Designing a minibinder for a Bacteroidota prolyl hydroxylase domain protein

The binder covers a surface of strands, loops and a helical edge, where hydrophobic side chains lie among polar ones. This surface belongs to a prolyl 3,4-dihydroxylase TPA1/OFD1 N-terminal domain-containing protein from Bacteroidota. All structures here are models, and every effect on binding is calculated rather than measured.

Target sequence: MPNILDFSDVIVENTPFNHFSVDSVLKDDFQEKLFDWLESTDNWNYTKTDFYTQYEFSLLNVEIPEELQLLLSNQTINTIKEQFKKNSRTNSLKLVGLTVHKLIDGYKMGVHNDFIGEDESHRFLIQINSGWEEKNGGYLMLFNSMNSQDVSKIIMPLNNTGFGFEISPKSFHAVSTVYDFFRYTLVYTFKEVE

Starting binder: DKREIFYEALKDAEENGILSKDVVDRLYKAAEKLTEDEFDSKMSSLSSKLEDFIESGKPPSKEDFLKILARVFGDFFFDPPPD

Predicted structure:
Amino acid sequence: MPNILDFSDVIVENTPFNHFSVDSVLKDDFQEKLFDWLESTDNWNYTKTDFYTQYEFSLLNVEIPEELQLLLSNQTINTIKEQFKKNSRTNSLKLVGLTVHKLIDGYKMGVHNDFIGEDESHRFLIQINSGWEEKNGGYLMLFNSMNSQDVSKIIMPLNNTGFGFEISPKSFHAVSTVYDFFRYTLVYTFKEVE
Amino acid sequence: DKREIFYEALKDAEENGILSKDVVDRLYKAAEKLTEDEFDSKMSSLSSKLEDFIESGKPPSKEDFLKILARVFGDFFFDPPPD
């Protein structure tokens, strides 16, 4: 199976919580096809909660173009699992979700840690944001606490960049307000199993 | 004058391509809403960091500057779109 991920230049950090980042994570042709599909699909479901609004859908629940089936391949999923295992003491991982998120003008995601129980342990995000500019906002923000002033790191959602983290009580993060842009994020979600 | 130092840092960040004009304008407006007591209080938590940038003579990185601004202005990054 062809490998669509490139983890050759991963940067691993443990502050403010365990995470890693990588640039140019998908092959360019593959990334462009994914972007085109996200721009044309009508699978989006509107979701609104107290701390965020977004459009989303699960890739596990829809028909995916043949050219994008490699997103679901064992090779792709195992490559992500192996990166988490290289970064820390991590047991076996099971894929439990594969979703896409779309934030549009005025949308944001308040500070949260995703720690809602034992069902999810790790997430890997890929930004699909061709044409993004600083004025579009939508920064991935990492925090030392729930206090929105206690920011530790700000990550521009540059096209074709990856971000992986361990979900924990300390994994506080947010997405700043998006302006005049469609901000897409592909999210692989895993559960650590014994 | 802490306010003057801050505005000069914003101008330098824009001129050096560290921050866009749009971001600088929003930060300037956010700072204008603060009383002198509020600004002084928020800048007390940053004074040593600002002094380090001034003493080094090196411009802050975009990430450093954005962190400082987030810590001083709280909800700046979550502001709604302008009309």

The binder has 83 residues, and every residue numbered above 100 below is the target's. Each variant is made from the reference, the best design so far, and compared with it.

What do L66P and D75A do to the starting binder?

Prediction: The variant is a poorer predicted binder. L66, in helix 4, rests against target I154, while D75, in helix 5, only grazes S148. The variant cannot be placed reliably on the target. Proline lacks the backbone NH a helix needs, so distortion of helix 4 is a plausible cause.

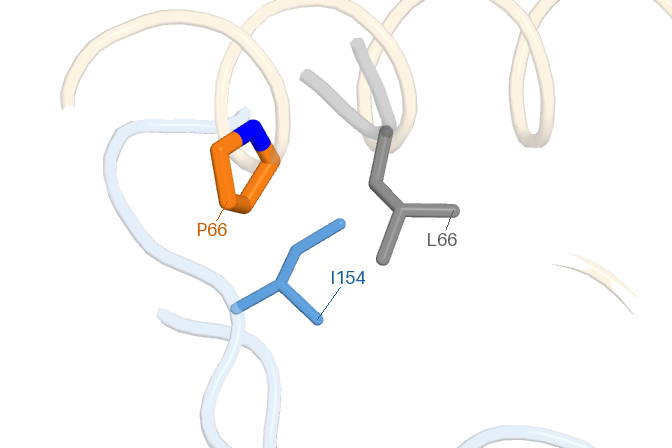
L66P near target I154, overlaid on the reference pose, with the old side chain gray, the new one orange and target residues blue. In every panel, a dashed line is a polar contact in that particular model; the discussion ignores those that don't recur across predictions.

How does the binder respond to S20T with F78H?

Prediction: Predicted affinity falls, and the binding mode becomes uncertain. The backbone of loop residue S20 hydrogen-bonds to target E134. F78, in helix 5, lies against K108, M141, A174 and S176, and its backbone bonds to K108 and T177. Histidine's more polar ring may suit that site less well, though S20T could contribute.

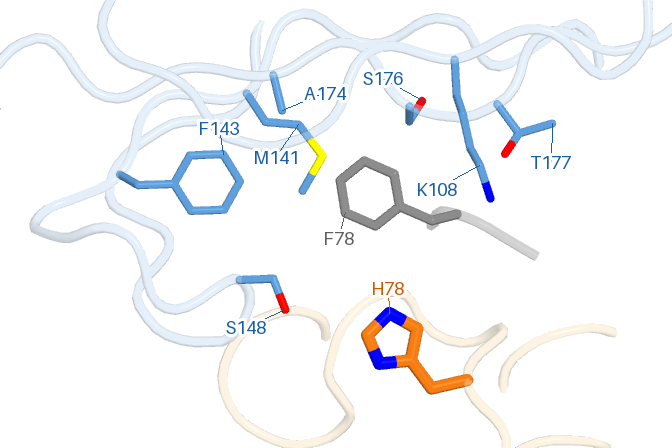
F78H overlaid on the reference pose, among target K108, M141, A174, S176 and T177.

What about D79Y and P81K, in the binder's tail?

Prediction: The calculation disfavors them. In the reference, the D79 backbone bonds to target T177 and Y179, and P81 sits against G106 and Y179. No dependable pose emerges for the variant. Losing the rigid proline may loosen the tail that presents those backbone bonds.

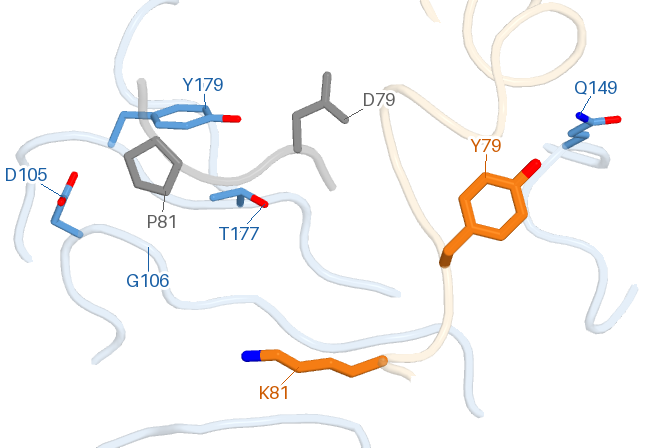
D79Y and P81K overlaid on the reference pose, near target D105, G106, T177 and Y179.

What happens with E63D and P81L?

Prediction: The predicted effect is negative, with no trustworthy complex. E63, in helix 4, only brushes target I154. Leucine keeps position 81 nonpolar, so proline's shape may be what suits G106 and Y179, although aspartate could also weaken helix 4.

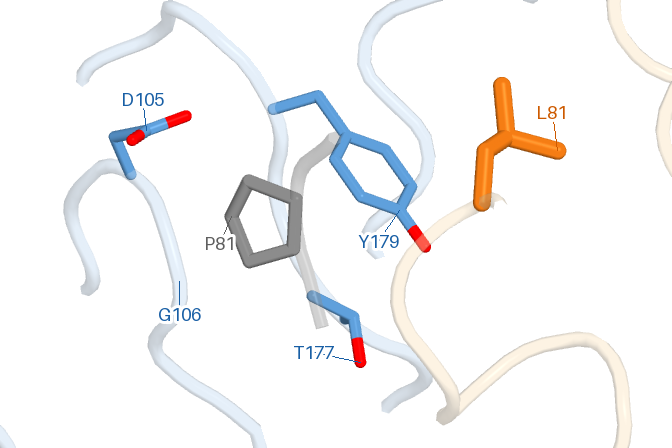
P81L overlaid on the reference pose, near target D105, G106, T177 and Y179.

How do S20K, A70P and R71Q fare together?

Prediction: Predicted affinity drops. Besides the S20 bond to target E134, this set affects helix 4, where A70 rests on V151 and R71 bonds to the V151 backbone. The new contacts cannot be read with confidence. A proline within the helix is the likeliest problem, but it is not tested alone.

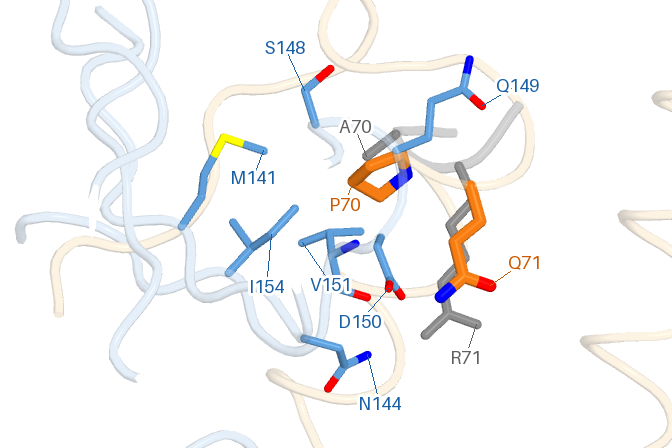
A70P and R71Q overlaid on the reference pose, near target Q149, V151 and I154.

What follows from G74F and P82A?

Prediction: The predicted effect is about neutral, and the reference stays. G74, in helix 5, skims target S148 and Q149, whereas F74 reaches M141, F143 and S148. Tail position 82 makes no lasting contact either way. P81 gains D105, but F78 loses A174 and binder K62 loses its salt bridge to E134, so gains and losses may cancel.

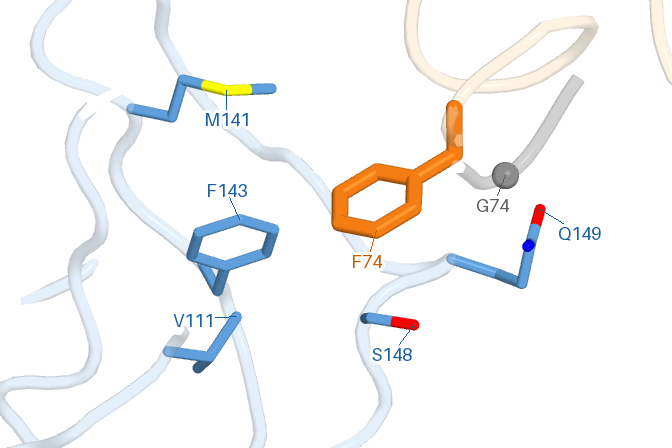
G74F beside target M141, F143, S148 and Q149.

Where do K62D, A70Y and D75S lead?

Prediction: They give a poorer predicted binder with an unresolved pose. K62, in helix 4, pairs with target E134 and touches M156, and aspartate would bring like charges together. Tyrosine may also be too large where A70 meets V151. D75 has only its faint S148 contact to lose.

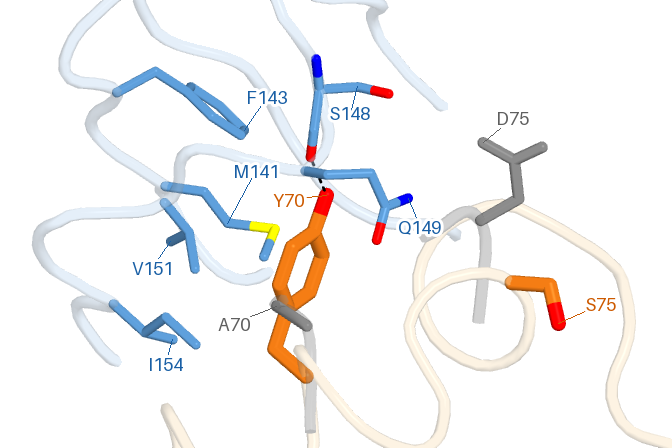
A70Y and D75S near target M141, S148, V151 and I154.

What is the effect of E63K with A70I?

Prediction: This pair is disfavored by the calculation, which finds no reliable placement. E63K reverses a charge at the fringe of target I154, and A70I puts a branched side chain against V151. Crowding at position 70 would fit, though the charge change cannot be excluded.

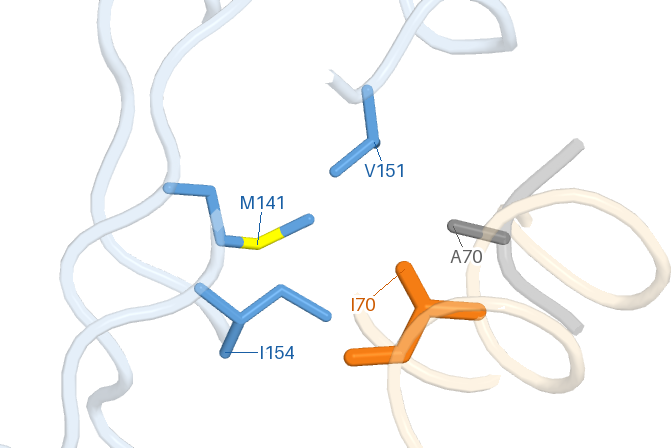
A70I near target M141, V151 and I154.

What do S45K, K67V and R71K bring?

Prediction: Predicted affinity rises sharply, and this variant becomes the reference. K67, in helix 4, touches target V151 and S152; V67 keeps both and adds K153 and I154. A compact hydrophobic side chain plausibly fits this strand better than a long charged one. K71 gives up arginine's bond to the V151 backbone and lightly touches Q149 and V151, while position 45, in helix 3, goes from no stable contact to grazing Q149. Valine offers the clearest explanation, but the credit is shared.

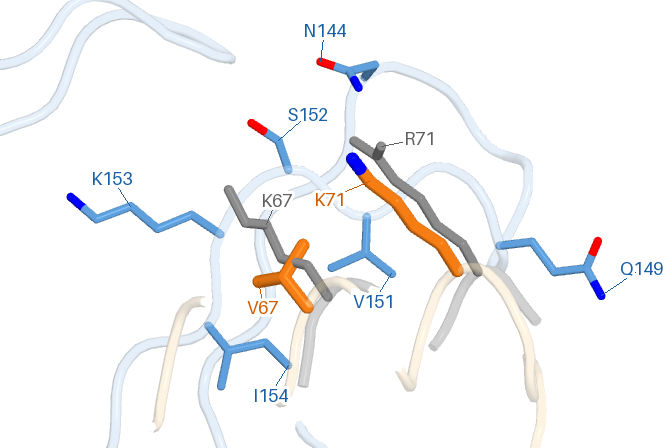
K67V and R71K beside target Q149, V151, S152, K153 and I154.

How does the calculation treat S61T with G74A?

Prediction: It favors them, and both are carried forward. Loop position 61 has no lasting target contact before or after. Alanine turns the light touch of G74 into packing against target S148 and Q149, and may also steady helix 5. Elsewhere, a backbone bond from S20 to E134 forms as the K62 salt bridge to E134 disappears.

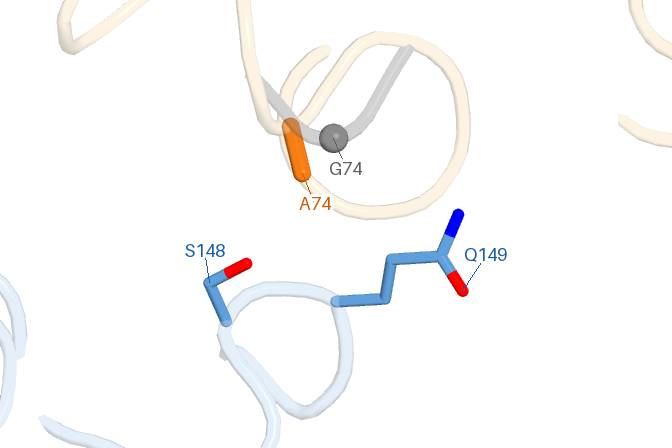
G74A beside target S148 and Q149.

What comes of R26L and K71S?

Prediction: The variant is a much poorer predicted binder. R26, in helix 2, lies against target Y179, but leucine loses that contact. K71 packs against V151 in the current reference, while serine only skims it and Q149. Both sites seem to need reach. New contacts, including a D79 salt bridge to K108, come with losses at target E134, S148 and M156.

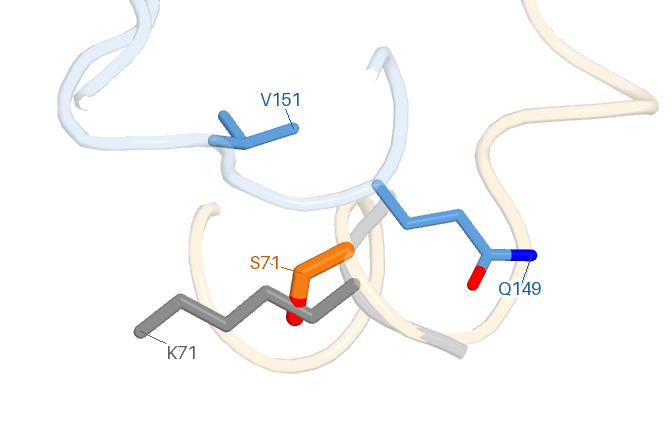
K71S beside target Q149 and V151.

And D22T together with K71E?

Prediction: The predicted effect is strongly negative. Position 22, in helix 2, stays against target K135 but loses its complementary charge. E71 only brushes Q149 and V151, so length alone apparently does not replace lysine. A74 loses S148 and P81 loses G106, although R26 gains a bond to the K135 backbone and F78 reaches F143.

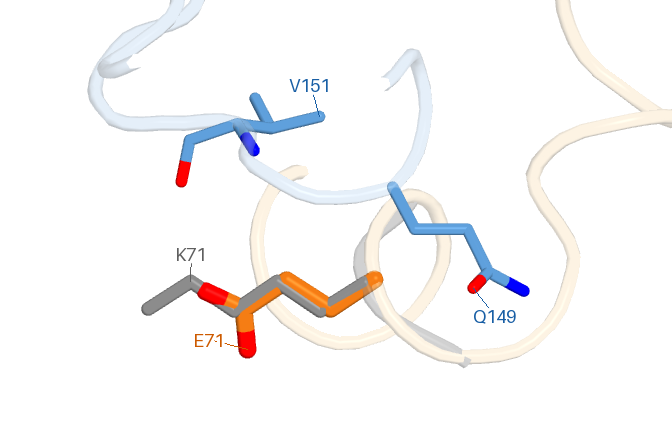
K71E beside target Q149 and V151.

What changes with S20G and V67K?

Prediction: Predicted affinity falls steeply. G20 keeps the backbone bond to target E134 but loses the one from serine's side chain. K67 touches only S152, giving up V151, K153 and I154. A74 also loses S148, though the K62 salt bridge returns. This supports valine at 67, with the caveat that S20G may add to the loss.

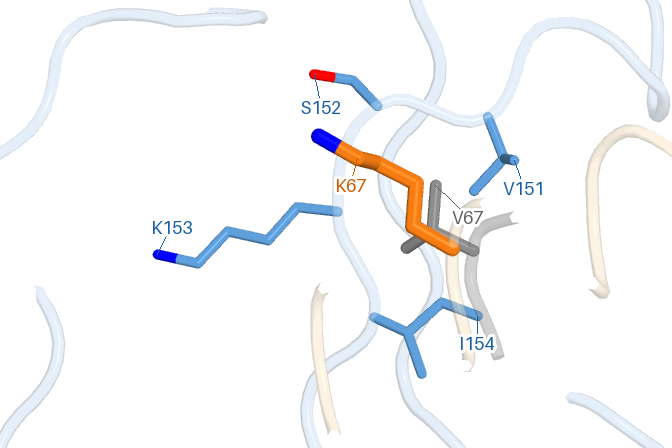
V67K beside target V151, S152, K153 and I154.

How do L19K, A70M and P81S perform?

Prediction: They are heavily disfavored by the calculation, and the pose is uncertain. Loop residue L19 only grazes target E134, A70 sits against V151, and P81 covers D105, G106 and Y179. Extra bulk at 70 and a more flexible tail are both plausible causes.

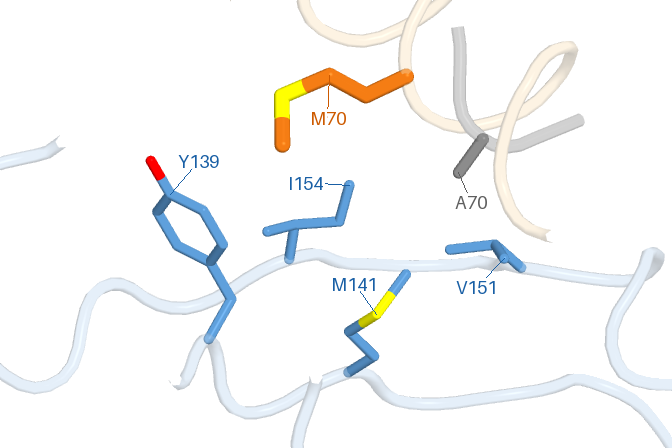
A70M near target Y139, M141, V151 and I154.

What results from R26V, E63F and F77I?

Prediction: A far poorer predicted binder results, without a credible pose. In the reference, R26 touches target Y179 and E63 touches M156. F77, in helix 5, spans Y139, M141 and I154 while bonding to T177, backbone to backbone. Isoleucine may be unable to cover that patch as a ring does, but any of these substitutions could matter.

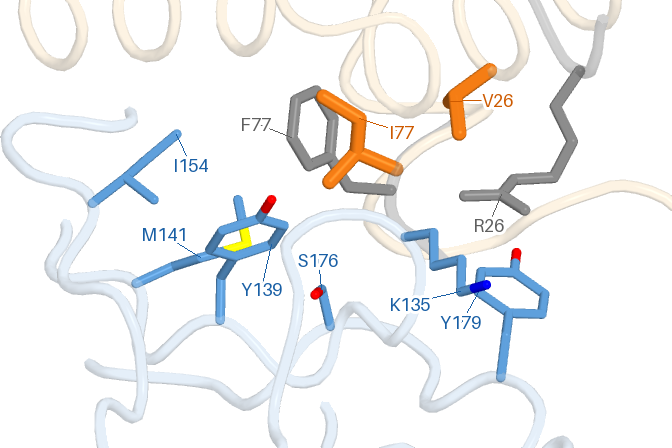
F77I and R26V near target K135, Y139, M141, I154 and Y179.

What do R26E and E63P do?

Prediction: Predicted affinity drops a long way, and no convincing complex forms. Glutamate removes the guanidinium group, well suited to aromatic neighbors, from the residue that meets target Y179. Proline replaces the side chain resting on M156 and may disturb helix 4.

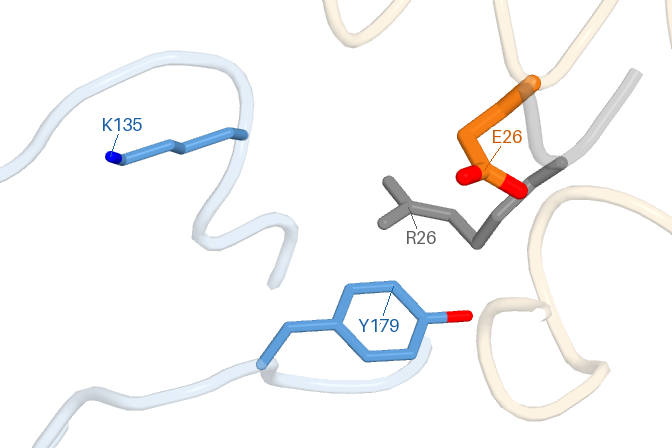
R26E near target K135 and Y179.

How does E63R combine with D79E?

Prediction: The predicted effect is large and negative. R63 leaves target M156 and just brushes I154, while E79 keeps aspartate's backbone bonds to T177 and Y179. A74 loses S148, and K62 regains its salt bridge to E134. These modest shifts do not explain the size of the drop.

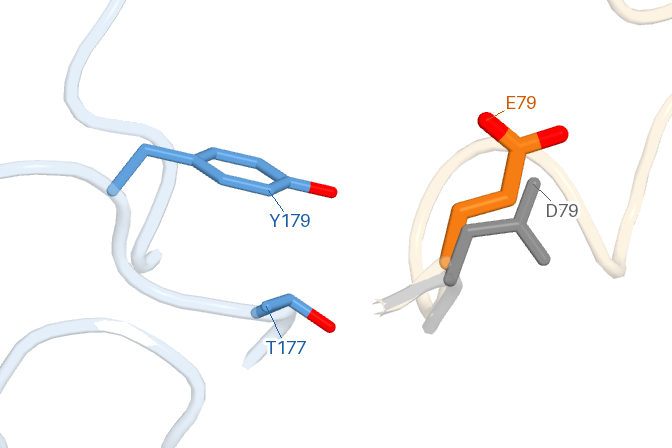
D79E beside target T177 and Y179.

What happens with D22E and Y28K, both in helix 2?

Prediction: The variant is a better predicted binder and becomes the reference. D22 already rests against target K135, and E22 adds a salt bridge to it, probably because the longer side chain brings the opposite charges within reach. Position 28 has no stable target contact as either residue, though an indirect contribution remains possible.

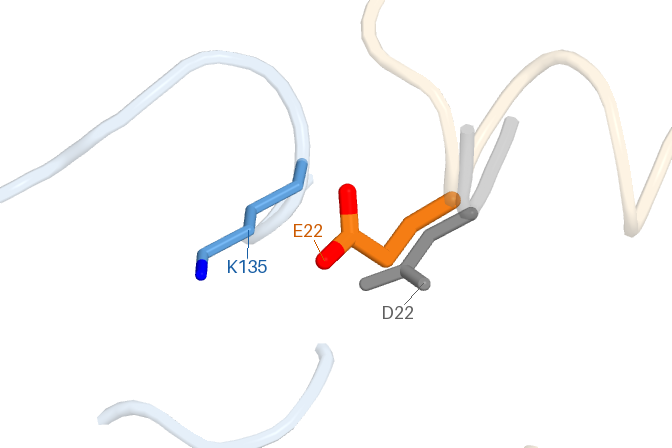
D22E beside target K135.

That variant is the best overall, carrying D22E, Y28K, S45K, S61T, K67V, R71K and G74A. It is a far better predicted binder than the start, and its interface is modelled with confidence.

Final binder: DKREIFYEALKDAEENGILSKEVVDRLKKAAEKLTEDEFDSKMSKLSSKLEDFIESGKPPTKEDFLVILAKVFADFFFDPPPD

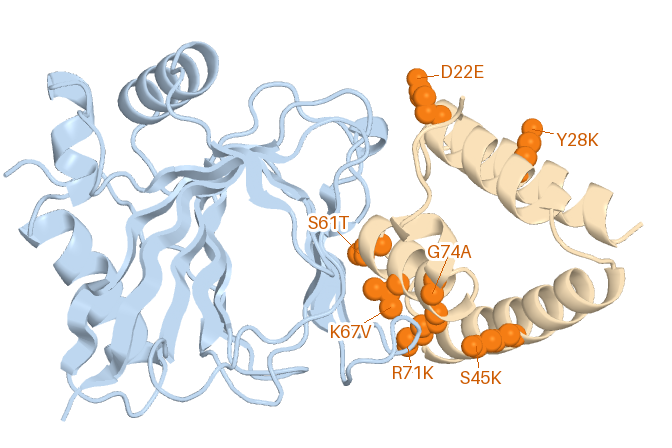
The final complex, with the target pale blue, the binder pale orange and side chains that differ from the start as orange spheres.

Because substitutions come in groups, preferences at single positions are inferences. At the center, the predictions favor keeping binder F77 and F78, whose rings cover target Y139, M141, I154 and A174. Backbone bonds from binder 77 to 79 engage K108, T177 and Y179, and the rigid P81 lies over D105, G106 and Y179.

Along helices 4 and 5, they favor a close fit: leucine at 66 against target Y139 and M156, valine at 67 against S152 to I154, and alanine at 70 and 74 against V151, S148 and Q149. Longer charged side chains suit the margins, with binder E63 on M156, K71 on V151, R26 on Y179 and E22 paired with K135, while S20 hydrogen-bonds to E134.

The calculations disfavor variants with proline in helix 4, bulk at 70, a return to lysine at 67, serine or glutamate at 71, or replacement of R26, E63, F77, F78, D79 or P81. Extra contact alone, as with F74, does not guarantee higher predicted affinity.